Q: An arginine sits on a strand of the target site, near leucines, valines and a loop bearing serine and histidine. The target is a bacterial PemK/MazF family toxin from a type II toxin-antitoxin system, and the binder is a 64-residue minibinder.

Target: MPAKPRRGEVVLVPFPFADLTATKVRPALILSSALYHRTEPDLIVAAITSHVNAHQGPTDYLLQEWQQAGLVAPSLVKVSLATLEPGLVRHRLGHLAARDLREVERKLKLALEL

Starting binder: MKKDEFDFKEVYVEDLPELIPYFSKKTIEQGIRVLKKMIKENPKNSGYARFLLELFEEALKAKQ

This is the structural model for those sequences.
């Protein structure tokens, strides 16, 4: 039985997240905790993009270890959150380095004023 | 120096599935070569490279 992806894992998912007609896929970061996964049916994810030269906002984070994350190019994590059914995960790509995940957590706190 | 290599840093990777069918055979072959190298160098964290490789290989077949 396949286990849900864990917090810090990078996966390939349908995008846009809410577009039921979407056939496109993009990498995304699993943010939801083990507690959330035990008590809710879905995942909480943040978008990842290789459009790193586009206008970066103050809550975007440029990954330092994108190769460890299982990506093929320098990439940004955007605080562009969605919930997602685990069955929609197409592939498991990799896992963020601990340093990168801590920085994403700081950006998330900034975006949510926590 | 291999100046004719495909460079994933110079493209929007998320757009590639839509664009690959329109690439030349030469460009597709270059992409396959780079992706195989990425997989060989880091097989544990190669999920995106493997996904893209399948798309490039399908596109190469379509050119025949």
């Amino acid at each position: 039985m396949p286990a849900k992806p864990r917090r810090g894992e990078v996966v390939l998912v349908p995008f846009p997240f809410a577009d039921l007609t979407a056939t496109k896929v993009r990498p995304a970061l699993i943010l939801s905790s083990a507690l959330y996964h035990r008590t809710e049916p879905d995942l909480i994810v943040a978008a990842i993009t290789s459009h790193v030269n586009a206008h970066q906002g103050p809550t975007d984070y440029l990954l330092q270890e994108w190769q460890q994350a299982g990506l093929v190019a320098p990439s940004l994590v955007k605080v562009s959150l969605a919930t997602l059914e685990p069955g929609l995960v197409r592939h498991r790509l990799g896992h963020l380095a601990a340093r990168d995940l801590r920085e994403v957590e700081r950006k998330l706190k900034l975006a949510l004023e926590l | 120096m291999k100046k004719d290599e495909f460079d994933f840093k110079e493209v929007y990777v998320e757009d590639l599935p839509e664009l690959i069918p329109y690439f030349s055979k030469k460009t597709i072959e270059q992409g396959i070569r780079v992706l195989k190298k990425m997989i060989k160098e880091n097989p544990k964290n190669s999920g995106y490279a493997r996904f893209l490789l399948e798309l490039f290989e399908e596109a190469l077949k379509a050119k025949q």

What kind of evidence is there?

A: Every structure and binding outcome here comes from computer prediction, and none from measurement.

Q: What is the predicted verdict on the binder change N45T: tighter, looser or the same?

A: About the same. The binder's loop residue N45 rests against target Q68, while the branched threonine only grazes Q67, Q68, G70 and L93. A backbone hydrogen bond between binder Y48 and target G70 also goes, apparently at little cost. The starting design stays.

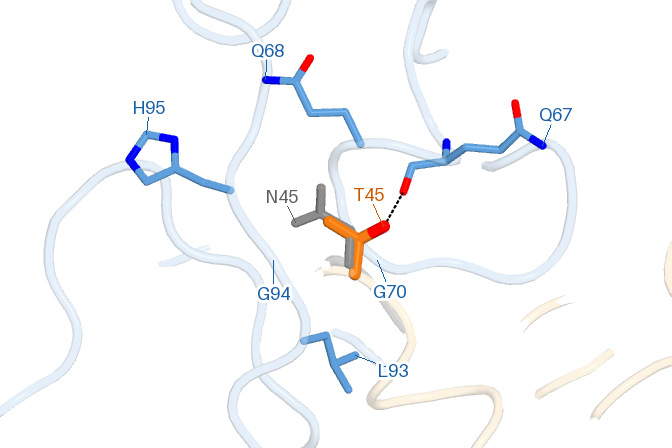
N45T near target Q67, Q68, G70 and L93, with the old side chain gray, the new one orange and target residues blue. Throughout, dashed lines are the polar contacts of just the one model drawn; the text counts only contacts that most of the models share.

Q: Is F8E+M38F expected to keep, gain or lose binding?

A: Likely to lose it. Binder F8, in a loop, and M38, in helix 2, both lie against target V72, and the variant has no reliable pose. A charge beside that valine or a rigid ring replacing flexible methionine could be responsible.

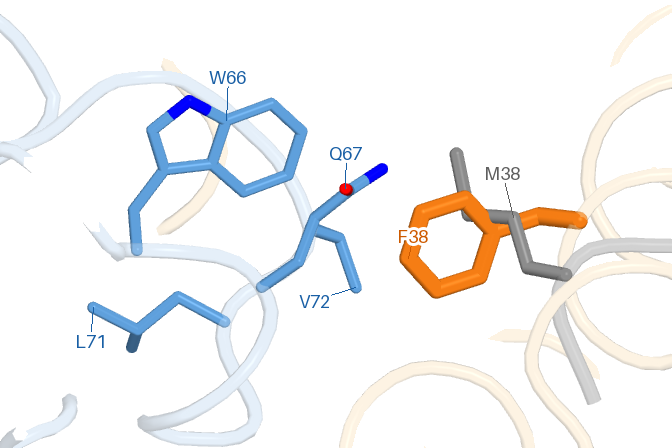
M38F near target W66, Q67, L71 and V72.

Q: Were the binder to carry Y12D+A49Y, how would it fare?

A: Likely worse, with no dependable placement. The binder's loop residue Y12 leans on target H51, and A49 in helix 3 just reaches target V72. Tyrosine may not fit the alanine's space, though the aspartate could also be at fault.

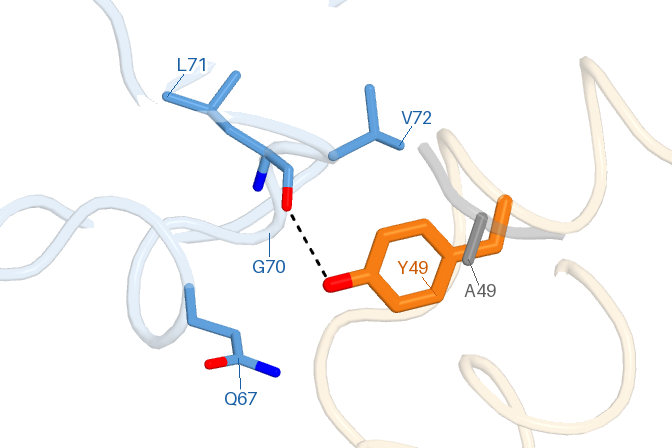
A49Y near target Q67, G70, L71 and V72.

Q: Would T27Q be expected to raise or lower binding?

A: Raise it, most likely. Neither residue at this helix 2 position makes lasting contact with the target. Elsewhere, binder N45 gains a hydrogen bond to the target's Q68 backbone, and binder Y48 loses its backbone bond to target G70. Glutamine generally suits helices better than threonine, so the effect may be indirect. T27Q is carried forward.

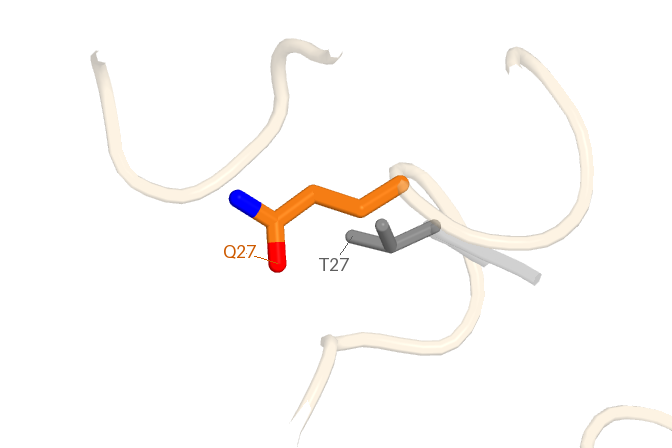
T27Q, with no target residue near enough to be drawn.

Q: Does the prediction favour or disfavour P17E+G47K?

A: Neither, it seems. In helix 1, E17 brushes target T23, K24 and V25, where proline had no steady contact. In helix 3, K47 skims target R92 as well as the L93 that glycine grazed. Such marginal contacts fit an unchanged outcome, and the pair is not kept.

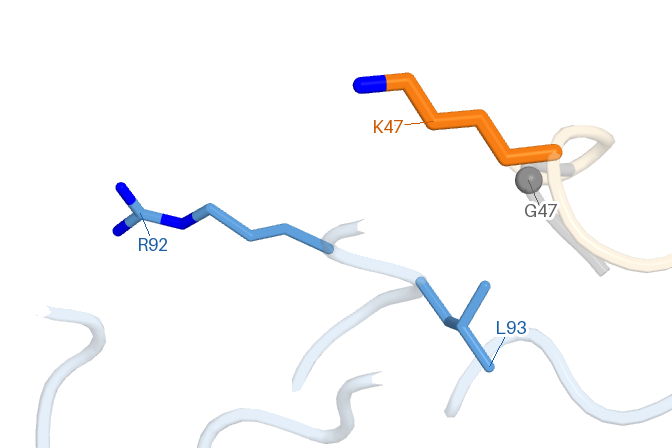
G47K near target R92 and L93.

Q: Is Y12G+P17E+F23Y predicted to bind tighter, looser or the same?

A: Tighter. Glycine gives up the tyrosine's packing on target H51, and binder D15 now hydrogen-bonds to that histidine. E17 again brushes the target, and loop position 23 stays out of contact. Binder E14 loses one hydrogen bond to target S50, and binder E18 its salt bridge to target K24. Removing the ring may make room for D15, but no single change can be credited. All three enter the best design so far.

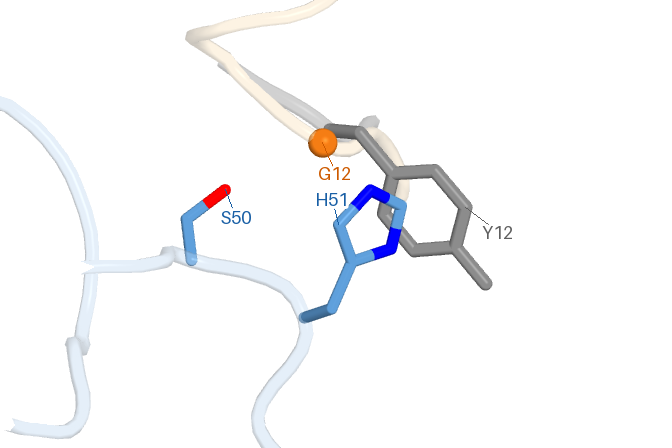
Y12G near target S50 and H51.

Q: Should D15G+L52W keep, gain or lose binding?

A: It is likely to lose a great deal, and no trustworthy pose emerges. D15 in helix 1 pairs with target K24 and hydrogen-bonds to H51, which a glycine side chain cannot do. L52 in helix 3 sits against target V72, where tryptophan may be too large.

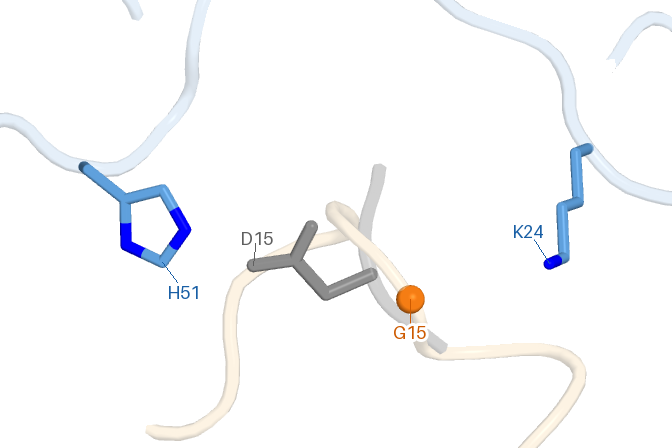
D15G near target K24 and H51.

Q: How would a binder with E14D+F51W fare against the best design so far?

A: Likely far worse, although both positions stay engaged. In helix 1, D14 keeps the glutamate's salt bridge to target R26 and hydrogen bonds to T49 and S50. In helix 3, W51 keeps target L12 and V25 and adds H91. Binder E18 regains target K24, but binder V11 loses its hydrogen bond to target S50, V13 its packing there, and N45 its bond to target Q68. The shorter acid or larger ring may shift the binder's seating.

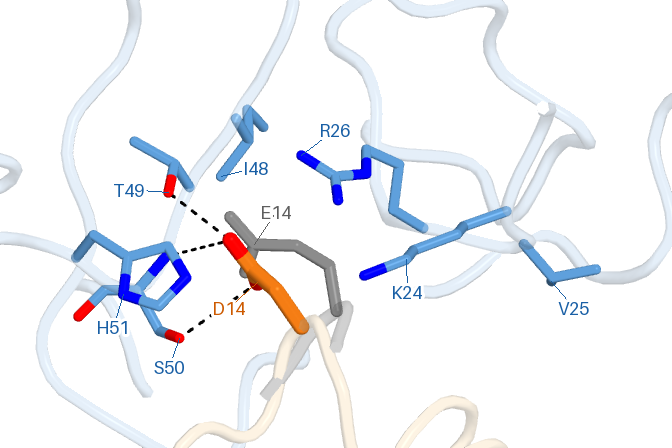
E14D near target R26, T49, S50 and H51.

Q: Would G12S+N45F+L52I raise or lower predicted binding?

A: Lower it, most likely. S12 settles against target H51, and I52 still meets target V72. F45 lies on target Q68 and G94 but lacks asparagine's hydrogen bond to the Q68 backbone, and binder F8 comes off target V72. Those losses may outweigh the new packing.

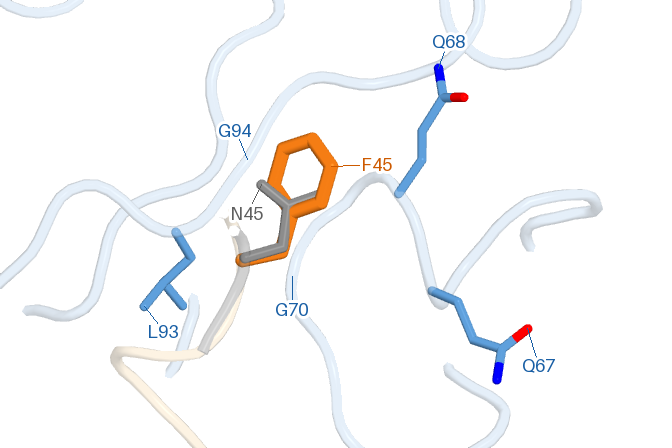
N45F near target Q68, G70 and G94.

Q: Is E14G+Y48P expected to favour binding or disfavour it?

A: It strongly disfavours it in the prediction, leaving no credible pose. Glycine removes the acid that engages target R26, T49 and S50. Proline removes the ring nestled among target L12, P27, L71, V72 and L93, and may distort helix 3. Either could be enough.

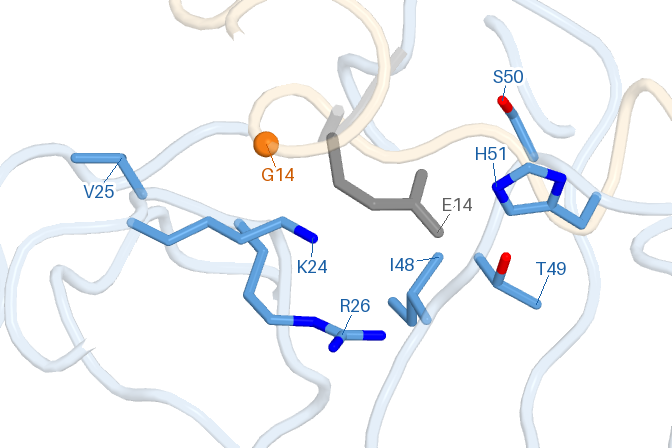
E14G laid onto the earlier design's pose, near target R26, T49 and S50.

Q: What is the computed verdict on F8M+Y48V?

A: Much looser, without a settled pose. Both side chains remain hydrophobic, but valine probably cannot span the target patch that Y48 covers from L12 to L93. Replacing the F8 ring against target V72 may contribute too.

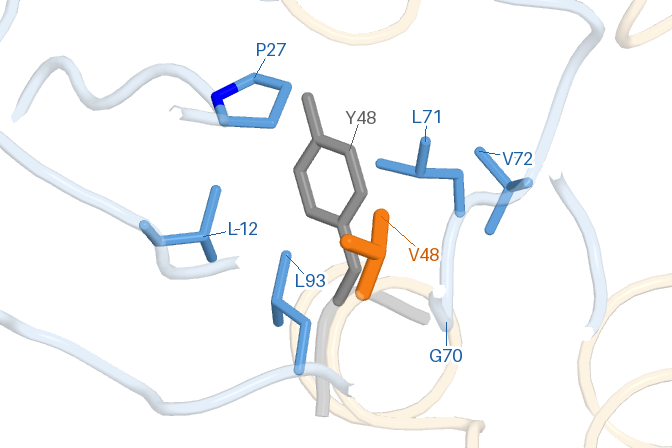
Y48V near target L12, P27, L71, V72 and L93.

Q: Is G47K+R50E expected to keep, gain or lose binding?

A: Likely to gain it. Both lie in helix 3. K47 lightly touches target R92, besides the H91 and L93 that glycine grazed, and binder position 50 has no steady contact before or after. The contacts explain little. Replacing glycine may firm up the helix, and K47 could pair with E50 a turn away. Since G47K also appeared in a neutral pair, it cannot be credited alone. Both changes are carried forward.

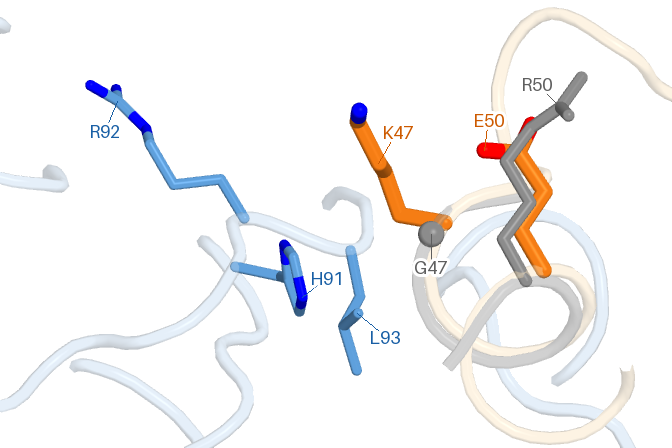
G47K+R50E near target H91, R92 and L93.

Q: Were the binder to carry K9E+V13I, how would it fare?

A: Likely far worse. Loop position 9 still rests on target P74. In helix 1, I13 keeps the valine's backbone hydrogen bond to target S50 and its packing on S50 and V72, and adds A73. Binder E14 and N45 even gain contacts with target S50 and G70, respectively. The contacts do not account for the drop; charge reversal or crowding might.

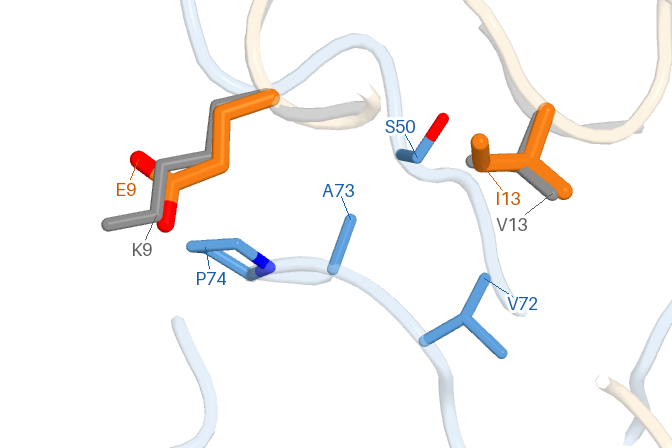
K9E+V13I near target S50, V72, A73 and P74.

Q: Would E14K+E18W+L52M be expected to raise or lower binding?

A: Lower it sharply, most likely, with no reliable pose. Lysine puts a positive charge where E14 paired with target R26, and tryptophan removes the helix 1 acid paired with target K24. Methionine also replaces leucine against target V72. Poor charge matching is a plausible cause.

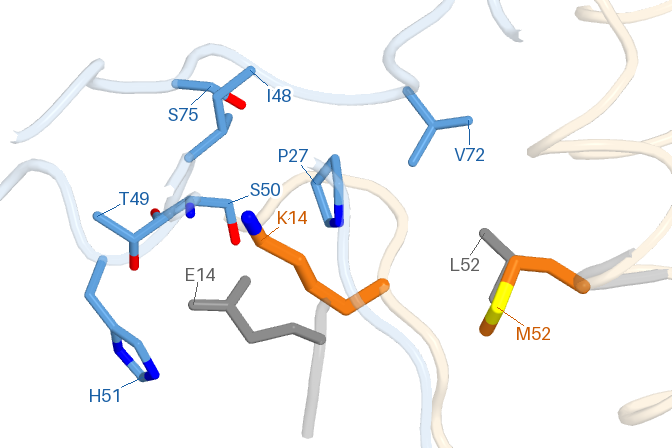
E14K+L52M laid onto the earlier design's pose, near target T49, S50 and V72.

Q: Does the prediction favour or disfavour E17K+Y48D?

A: It strongly disfavours it, and the binder finds no convincing position. Aspartate brings a small, charged group to the greasy target patch that Y48 fills, which is probably costly. Lysine at 17 also replaces an acid at the fringe of target K24.

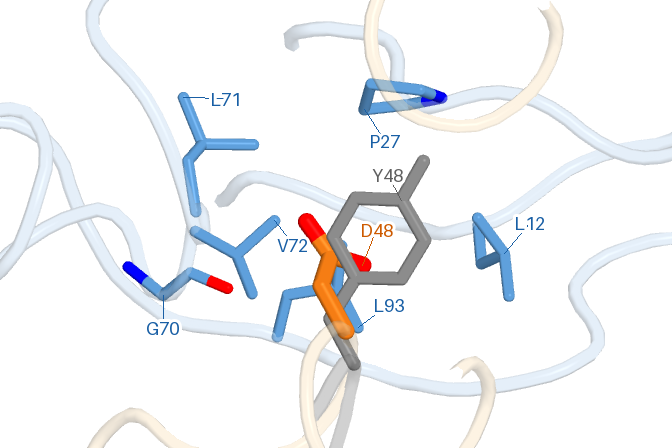
Y48D laid onto the earlier design's pose, near target L12, P27, L71, V72 and L93.

Q: Is G12D+E14Q+F51P predicted to be tighter, looser or the same?

A: Much looser, with no dependable pose. Glutamine matches E14 in length but cannot form its salt bridge to target R26. Proline removes the F51 ring from target L12 and V25 and may kink helix 3, while aspartate adds charge near target S50 and H51. Their effects cannot be separated.

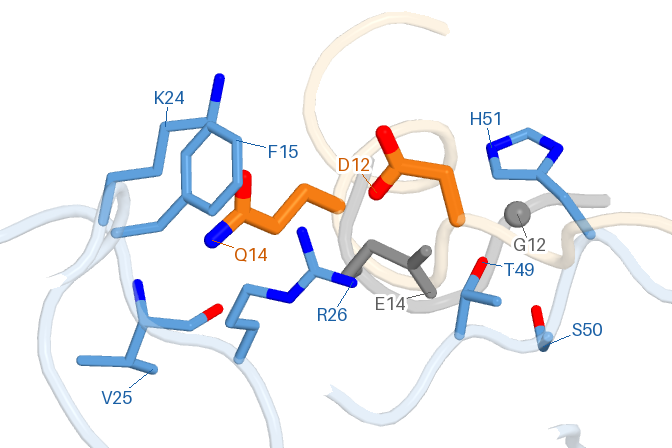
G12D+E14Q laid onto the earlier design's pose, near target R26, T49, S50 and H51.

Q: Which design comes out best overall?

A: The one carrying Y12G+P17E+F23Y+T27Q+G47K+R50E. It is predicted to bind far better than the start, with a confidently modelled interface.

Final binder: MKKDEFDFKEVGVEDLEELIPYYSKKQIEQGIRVLKKMIKENPKNSKYAEFLLELFEEALKAKQ

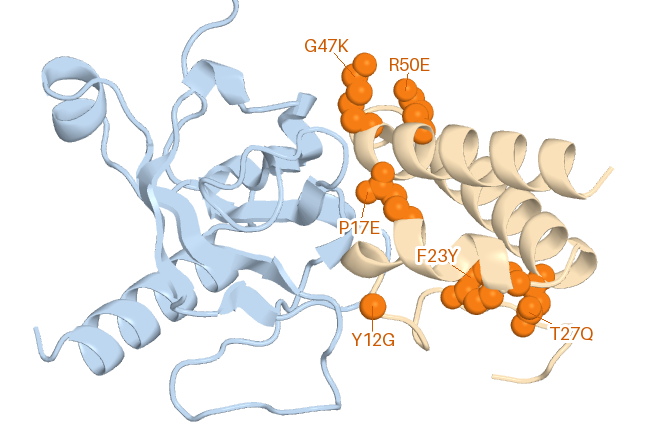
The whole final complex, with the target pale blue, the binder pale orange and side chains that differ from the start as orange spheres.

Q: What does this target want from a binder?

A: The predictions favour acids on helix 1: binder E14 against target R26, T49 and S50, D15 at target H51, and E18 at target K24. The backbones of binder V11 and V13 hydrogen-bond to target S50, binder N45 bonds to the target's Q68 backbone, and binder K9 rests on target P74.

They also favour well-fitted hydrophobic side chains. Binder Y48 covers target L12, P27, L71, V72 and L93, binder F51 meets target L12 and V25, and binder V13, M38 and L52 surround target V72.

Every design that replaces binder E14, Y48, F51 or L52 is predicted to bind worse, though always alongside other changes. The predictions argue against removing the acids, shrinking or charging position 48, putting proline in helix 3 and adding bulk around target V72. The predicted gains come from positions at the edge of the interface or away from it, with the central side chains left in place.